# Fitting a minibinder to a fungal DUF1993 protein

The surface covered by this binder lay across the helices of a DUF1993 domain-containing protein from Xylariales, taking in neighbouring loops and strand residues. It mixed aromatic and aliphatic side chains with charges of both signs. All structures and outcomes here were computed, with binding judged from modelled complexes and never measured.

Target: MVSLYSISIPVLINTLVTASDVLKKGGQHAQDKGIPISEYLDARIYEDMLPLHFQIRILAATALKAVERLTGTAPPALDADKERTTLGEWLAVIDETLEVLRGVDRAAVDGKEQTKVPCVFGPEKYEATLVDYVQGYPIPTVYFHLNMIYAILRGKGVPLGKMDYMKPLMQGFTKV

Starting binder, 64 residues in three helices: MRRRRRRRYRRELEREIRKSVEYIREQKRKGESKAKLKKIAQEIIDSSPFSNNEEFYEAIKKAL

The two are predicted to dock like this:
Amino acid sequence: MVSLYSISIPVLINTLVTASDVLKKGGQHAQDKGIPISEYLDARIYEDMLPLHFQIRILAATALKAVERLTGTAPPALDADKERTTLGEWLAVIDETLEVLRGVDRAAVDGKEQTKVPCVFGPEKYEATLVDYVQGYPIPTVYFHLNMIYAILRGKGVPLGKMDYMKPLMQGFTKV
Amino acid sequence: MRRRRRRRYRRELEREIRKSVEYIREQKRKGESKAKLKKIAQEIIDSSPFSNNEEFYEAIKKAL
């Protein structure tokens, strides 16, 4: 039987690692081109969508909420109102989130597969087992916002390939 | 066909805004603290099917 921990925490970790890696490549590209990092952080796919820095924040916030629901204990809150204008500040958000994720004890999560929790989606209220919750909300949501990060950076011309996205996600793979 | 998809998207966005704003107003009428209302609004923004939409984001912030 696959553990609740194994299908949740490592996946969240890997999405945050990928986000950090592609953002660092974005930062290097901005520097190489002499472009202010604010042009990247404020970039968006389309005018009615939210910018890159929002995508980073919601990626981290989603992972932190998942930790709270999986463990029953709220981790330190991300200050969503703090203005962050540098790449270093946003990479620190990711690093702090990774520290939380890597600190989750498997014993605090495993065994709760059939535990039901309340879930909200906008104003709508739902109930789901933790397995169903994990598969239905935090995991698809972190991938959605990781894809937004990747696509916004690629749209700025950052030389990102599919392997830049996949490599951290393949950490459980063994080369043969 | 593009016009039809724009009408459906627009209707869905407006419906989601209306439901979300009314939920926030309901919590306000129940006497929830300002801090609690901000947490509720942020969770709505982050979890909504329109979470990456600026009009939705601004409407929720304005309802606070």

Every swap was made in the binder, and each round was built on and compared with the best design so far.

## Round 1: E43→W/S47→I

On helix 2, E43 formed a salt bridge with target R69 and lay against V120. S47 touched the target's F121 and Y137 and hydrogen-bonded to its G122 backbone. Predicted binding was greatly reduced, with no reliable placement of the binder. Replacing two polar partners with hydrophobic bulk may have been responsible.

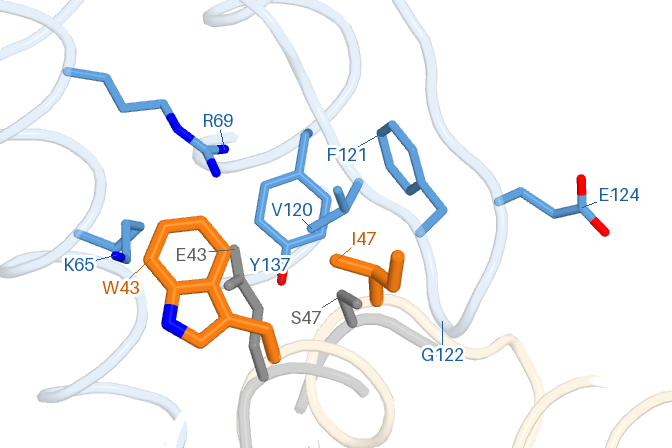
E43→W/S47→I laid onto the earlier pose near target R69, F121 and Y137, with old side chains gray, new ones orange and target residues blue. Only one of the repeated predictions is pictured each time, with dashes for its possible hydrogen bonds; the text goes by what most predictions agree on, which may be fewer bonds.

## Round 2: K19→V/S20→P/E54→K

On helix 1, K19 paired with target E124 and S20 grazed P123. On helix 3, E54 paired with target R44, touched L50 and made a backbone hydrogen bond with D48. The modelled interaction got far weaker, and the pose became uncertain. Lost salt bridges and a helix-breaking proline were both plausible causes.

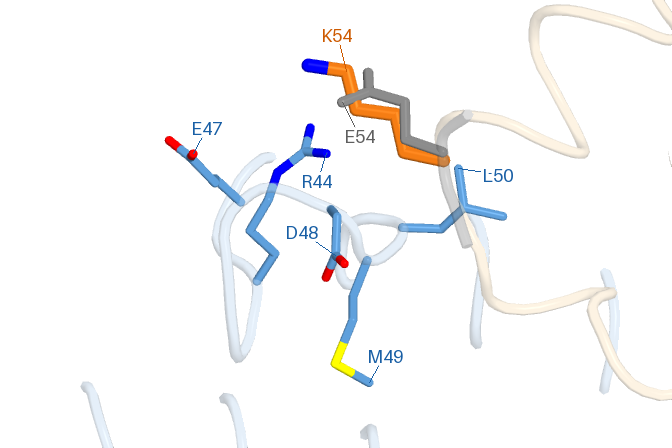
E54→K beside target R44, D48 and L50.

## Round 3: Y23→W/N52→D/N53→H

Y23, on helix 1, rested on target P123. In the binder's loop, N52 touched target M49 and hydrogen-bonded to L50 and Q55, while N53 brushed D48 and L50. This variant was much less likely to bind, by the model, and had no dependable pose. I suspect aspartate, which lacks asparagine's side-chain hydrogen-bond donor.

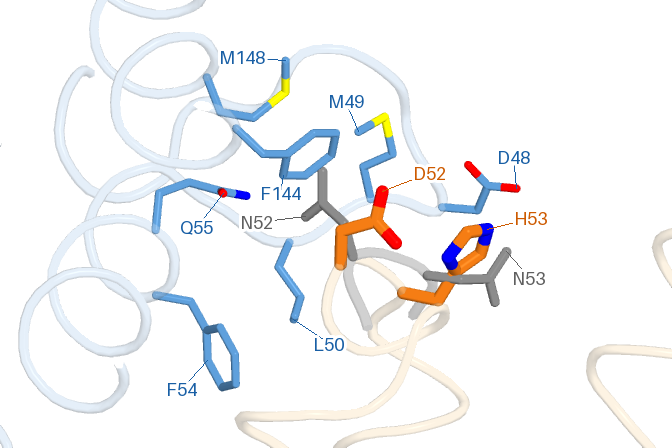
N52→D/N53→H near target M49, L50 and Q55.

## Round 4: E16→K/E43→F/E54→D

E16, on helix 1, only skimmed target P123, whereas E43 and E54 paired with the target's R69 and R44. Predicted binding was far weaker. Without a trustworthy complex the cause stayed open, though position 43 had again received an aromatic ring.

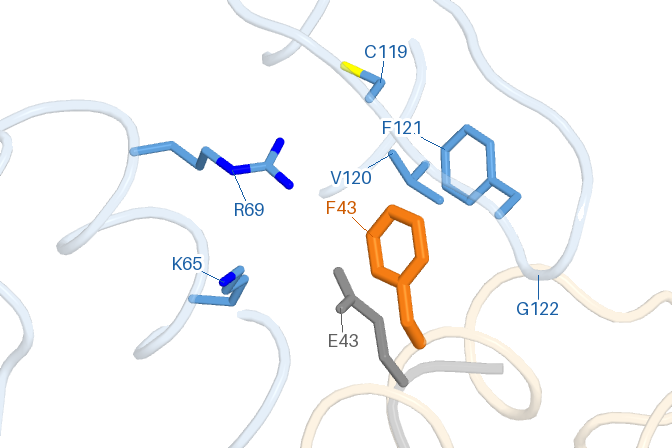
E43→F near target K65, R69 and V120.

## Round 5: Y23→R/S47→D/S48→A

Y23 lay on target P123 and S47 against F121 and Y137; the loop's S48 had no consistent partner. Predicted binding was reduced and the pose unresolved. Pressing a carboxylate against aromatic rings may have been costly.

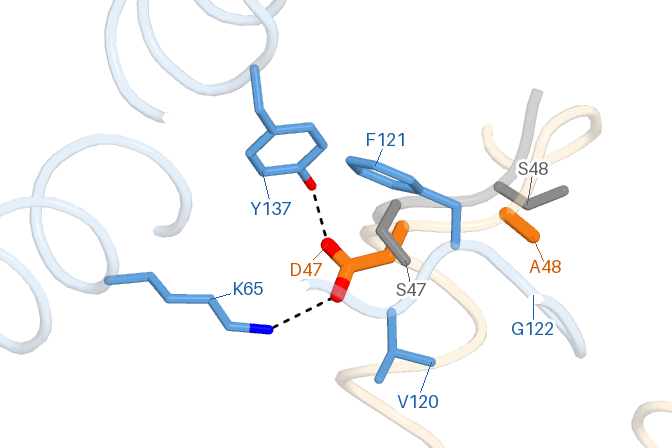
S47→D/S48→A near target F121, G122 and Y137.

## Round 6: S20→W/D46→W

S20 hardly reached target P123, but D46, on helix 2, bridged to target R57 and sat against I58. The modelled interaction got weaker, leaving no credible pose. Tryptophan could not replace that ion pair, and either large ring may have crowded the interface.

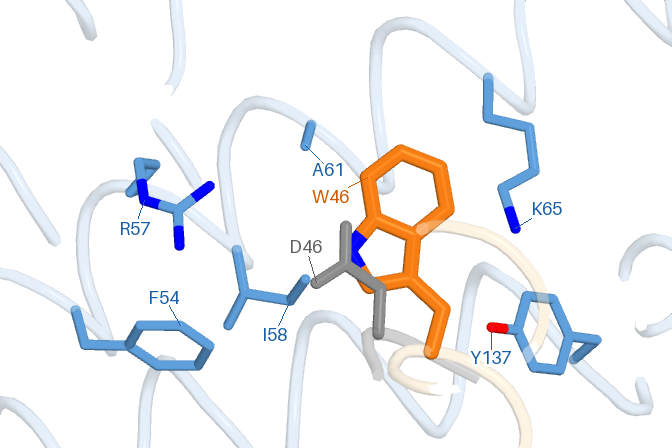
D46→W among target R57, I58 and K65.

## Round 7: E43→R/D46→Q

These two acids faced target R69 and R57, respectively. Predicted binding was sharply reduced, and the binder found no settled position. Removing both negative charges and adding a positive one probably suited this basic patch poorly.

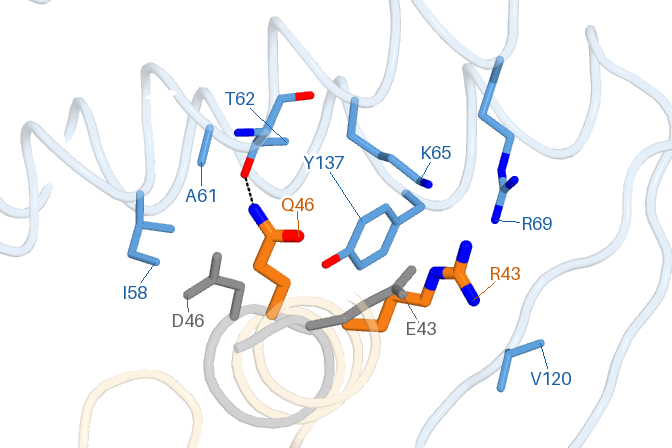
E43→R/D46→Q near target I58, K65 and R69.

## Round 8: K19→R/Y23→F

K19 paired with target E124, and Y23 covered the adjacent P123. By the model, the variant was less likely to bind, and its pose was uncertain. The contacts offered no explanation, since both swaps were conservative.

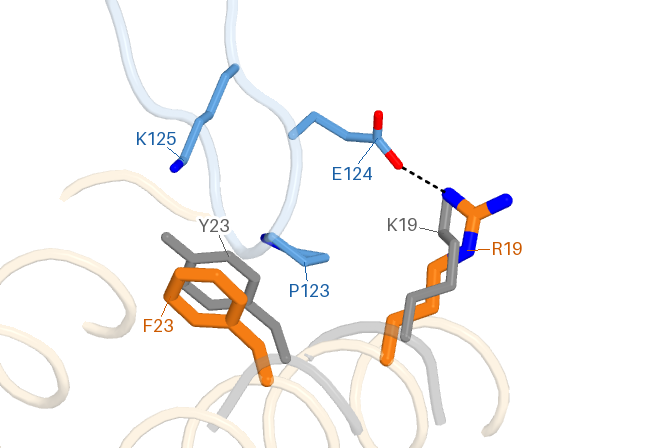
K19→R/Y23→F beside target P123 and E124.

## Round 9: S48→L/S51→I/N52→E

In the loop, S48 had no regular contact, S51 lightly touched target L50, F54, I58 and H145, and N52 hydrogen-bonded to L50 and Q55. Predicted binding became much weaker, with no convincing pose. Three larger side chains may have disrupted the loop and its hydrogen bonds.

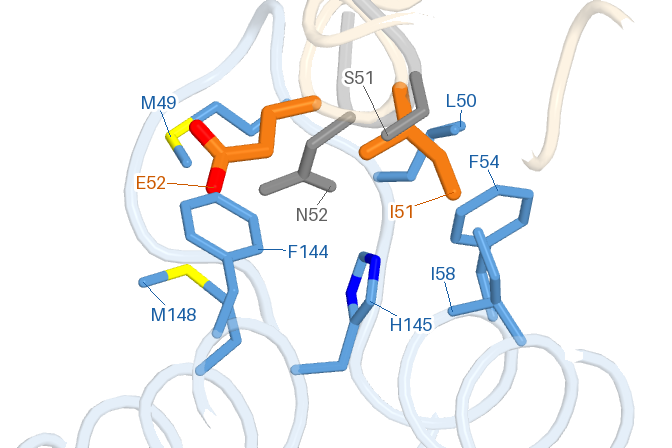
S51→I/N52→E laid onto the earlier pose near target L50, F54 and H145.

## Round 10: R5→S/Y23→W/E43→D

R5, on helix 1, made no lasting target contact. Y23 touched target P123, and E43 reached R69 and V120. Predicted binding was improved, and all three swaps were carried forward.

W23 spread over target G122 as well as P123, a plausible benefit of the broader ring. D43 merely grazed target K65, and S5 stayed clear of the target. Binder S47 lost its contact with Y137. No swap could be credited alone, but tryptophan now looked an unlikely culprit in round 3.

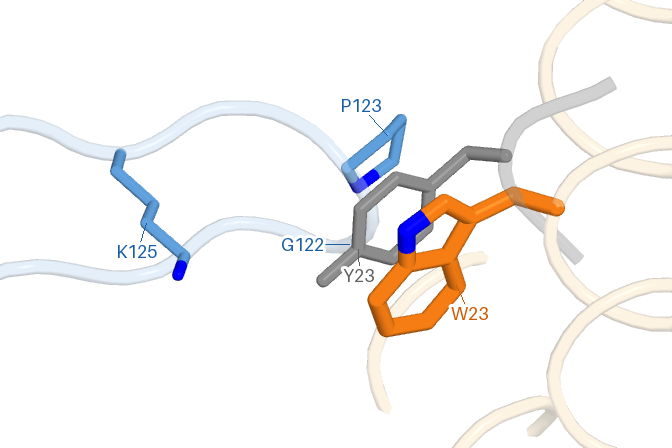
Y23→W beside target G122 and P123.

## Round 11: K38→Y/D43→I/D46→E

Along helix 2, K38 paired with target D81, D43 skimmed K65, and D46 engaged R57 and I58. The modelled interaction got much weaker and no reliable pose emerged. Two charges were removed and a third repositioned, any of which could have mattered.

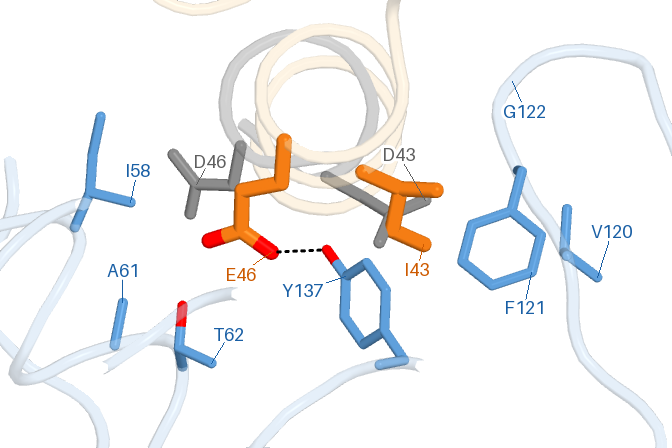
D43→I/D46→E near target I58, F121 and Y137.

## Round 12: W23→I/N53→Y

W23 covered target G122 and P123, while N53 brushed D48 and L50. Predicted binding was essentially unchanged, and neither swap was kept.

I23 touched only P123, and Y53 remained peripheral. Binder E16 gained contact with target P123 and S47 a hydrogen bond to G122, while N52 lost one to L50. These shifts may have cancelled out; position 23 apparently did not require a ring.

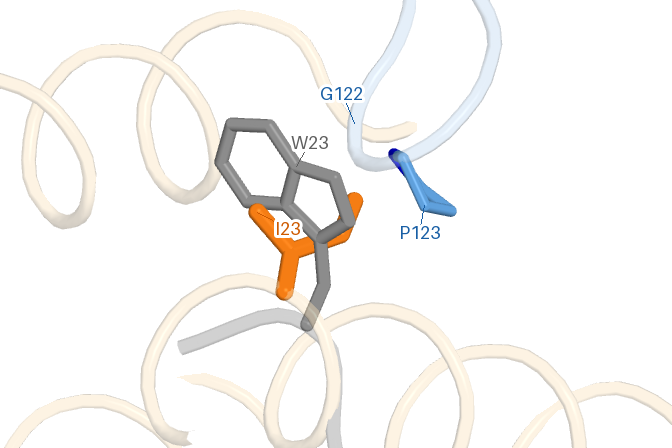
W23→I beside target G122 and P123.

## Round 13: K38→N/N52→L

K38 paired with target D81, and N52 touched M49 while hydrogen-bonding to L50 and Q55. The variant was far less likely to bind, by the model, and could not be placed with confidence. Leucine, like the acids tried there, lacked the amide that probably anchored position 52, although K38's salt bridge went too.

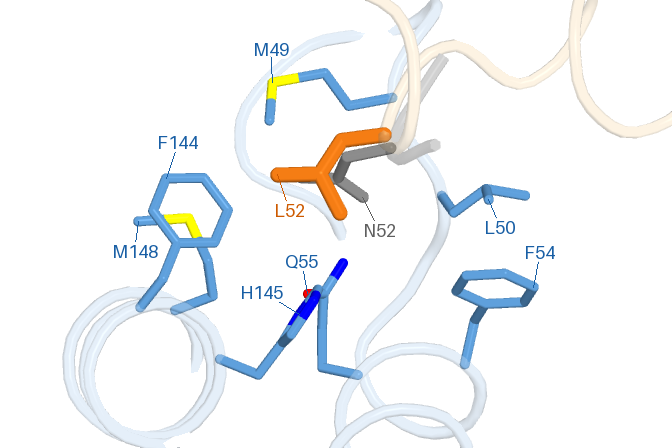
N52→L near target M49, L50 and Q55.

## Round 14: Q42→E/E54→L

Q42, on helix 2, lay against target A80. E54 paired with target R44 and contacted D48 and L50. Predicted binding was stronger, so this became the best design so far.

E42 formed a salt bridge with target R57. L54 kept the backbone hydrogen bond to D48 and nestled against D48 and L50. The R44 ion pair was thus dispensable here, perhaps offset by nonpolar contact, the new salt bridge, or both.

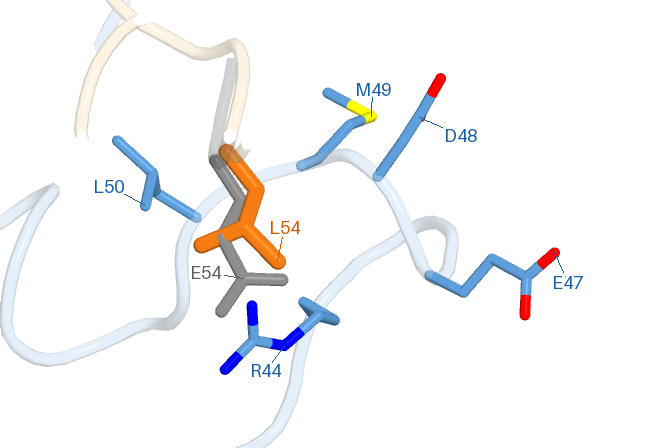
E54→L beside target R44, D48 and L50.

## Round 15: S47→I/L54→K

S47 touched target F121, and L54 lay on D48 and L50. Predicted binding was greatly reduced.

I47 reached both F121 and Y137, but K54 put a positive charge near target R44. Binder D46 left R57 for K65 and Y137, and D43 gained contact with F121. Binder K19 lost target E124, and I45 lost F54. Repulsion and a shifted helix 2 probably outweighed the added contacts.

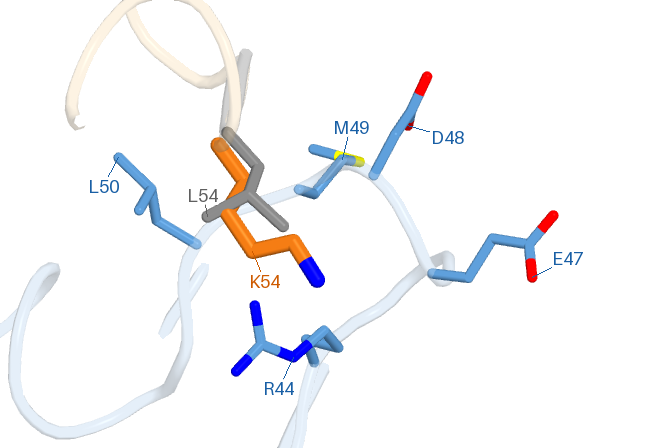
L54→K beside target R44, D48 and L50.

## Round 16: K38→R/D46→E/S47→I

K38 paired with target D81, and S47 touched F121. D46 engaged target R57 and I58, with a backbone hydrogen bond to Y137. The modelled interaction got weaker.

R38 retained D81, and I47 again touched both aromatics. E46 kept I58 and hydrogen-bonded to Y137, but exchanged R57 for K65. As in round 15, isoleucine at 47 accompanied that exchange, so glutamate's extra length was not necessarily to blame.

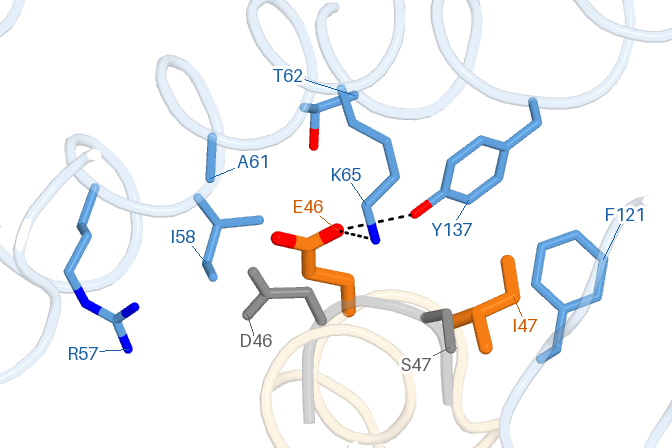
D46→E/S47→I among target R57, K65, F121 and Y137.

## Round 17: E42→N/S51→V/F56→Y

E42 paired with target R57, and S51 skimmed L50, F54, I58 and H145. F56, on helix 3, had no steady partner. Predicted binding was improved, and the three swaps were kept.

V51 settled against target F54 and H145, and N42 hydrogen-bonded to D81, which K38 released. Y56 made no consistent contact. Binder N52 touched M49 but lost its backbone bond to L50. Valine's compact hydrophobic shape plausibly helped, though it was never tested alone.

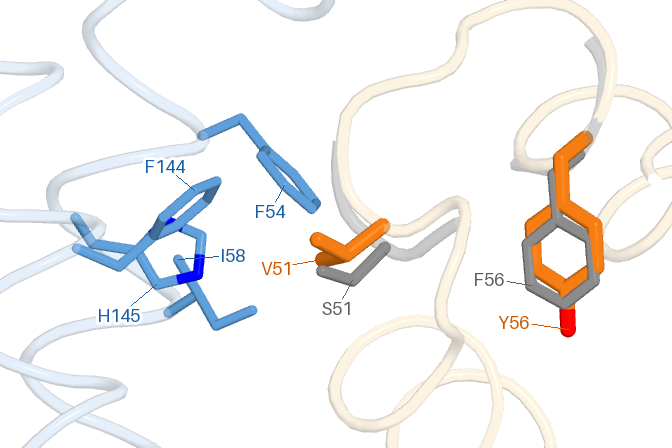
S51→V/F56→Y with target F54, I58, F144 and H145.

## The final design

Round 17 gave the overall best, with a confidently modelled interface and far stronger predicted binding than the start. It carried R5→S/Y23→W/E42→N/E43→D/S51→V/E54→L/F56→Y in their final forms, position 42 having begun as glutamine.

Final sequence: MRRRSRRRYRRELEREIRKSVEWIREQKRKGESKAKLKKIANDIIDSSPFVNNLEYYEAIKKAL

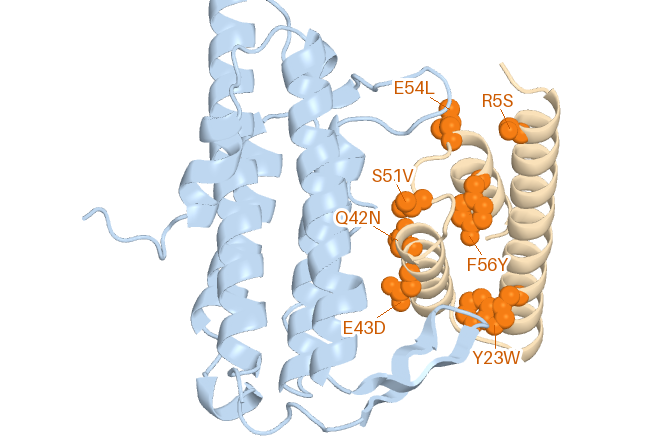
The whole final complex, with the target pale blue, the binder pale orange and side chains that differ from the start as orange spheres.

## What this target wants

Because swaps always came in groups, these preferences are inferences. The predictions favored hydrophobic cover for target L50 and F54, supplied by binder I45, V51, L54 and Y57, and a nonpolar side chain at 23 over target P123. They favored short acids on helix 2, with D43 facing target K65 and D46 facing R57, next to a small serine at 47 against F121. Binder N52 supplied an amide for target Q55, K19 paired with E124, and N42 and K61 engaged D81.

The predictions disfavored variants with hydrophobic or basic residues at 43, a positive charge at 54 near target R44, or any tested replacement of K19, D46, S47 or N52. Extra contacts did not by themselves bring stronger predicted binding, notably when the salt bridge from position 46 to target R57 was lost.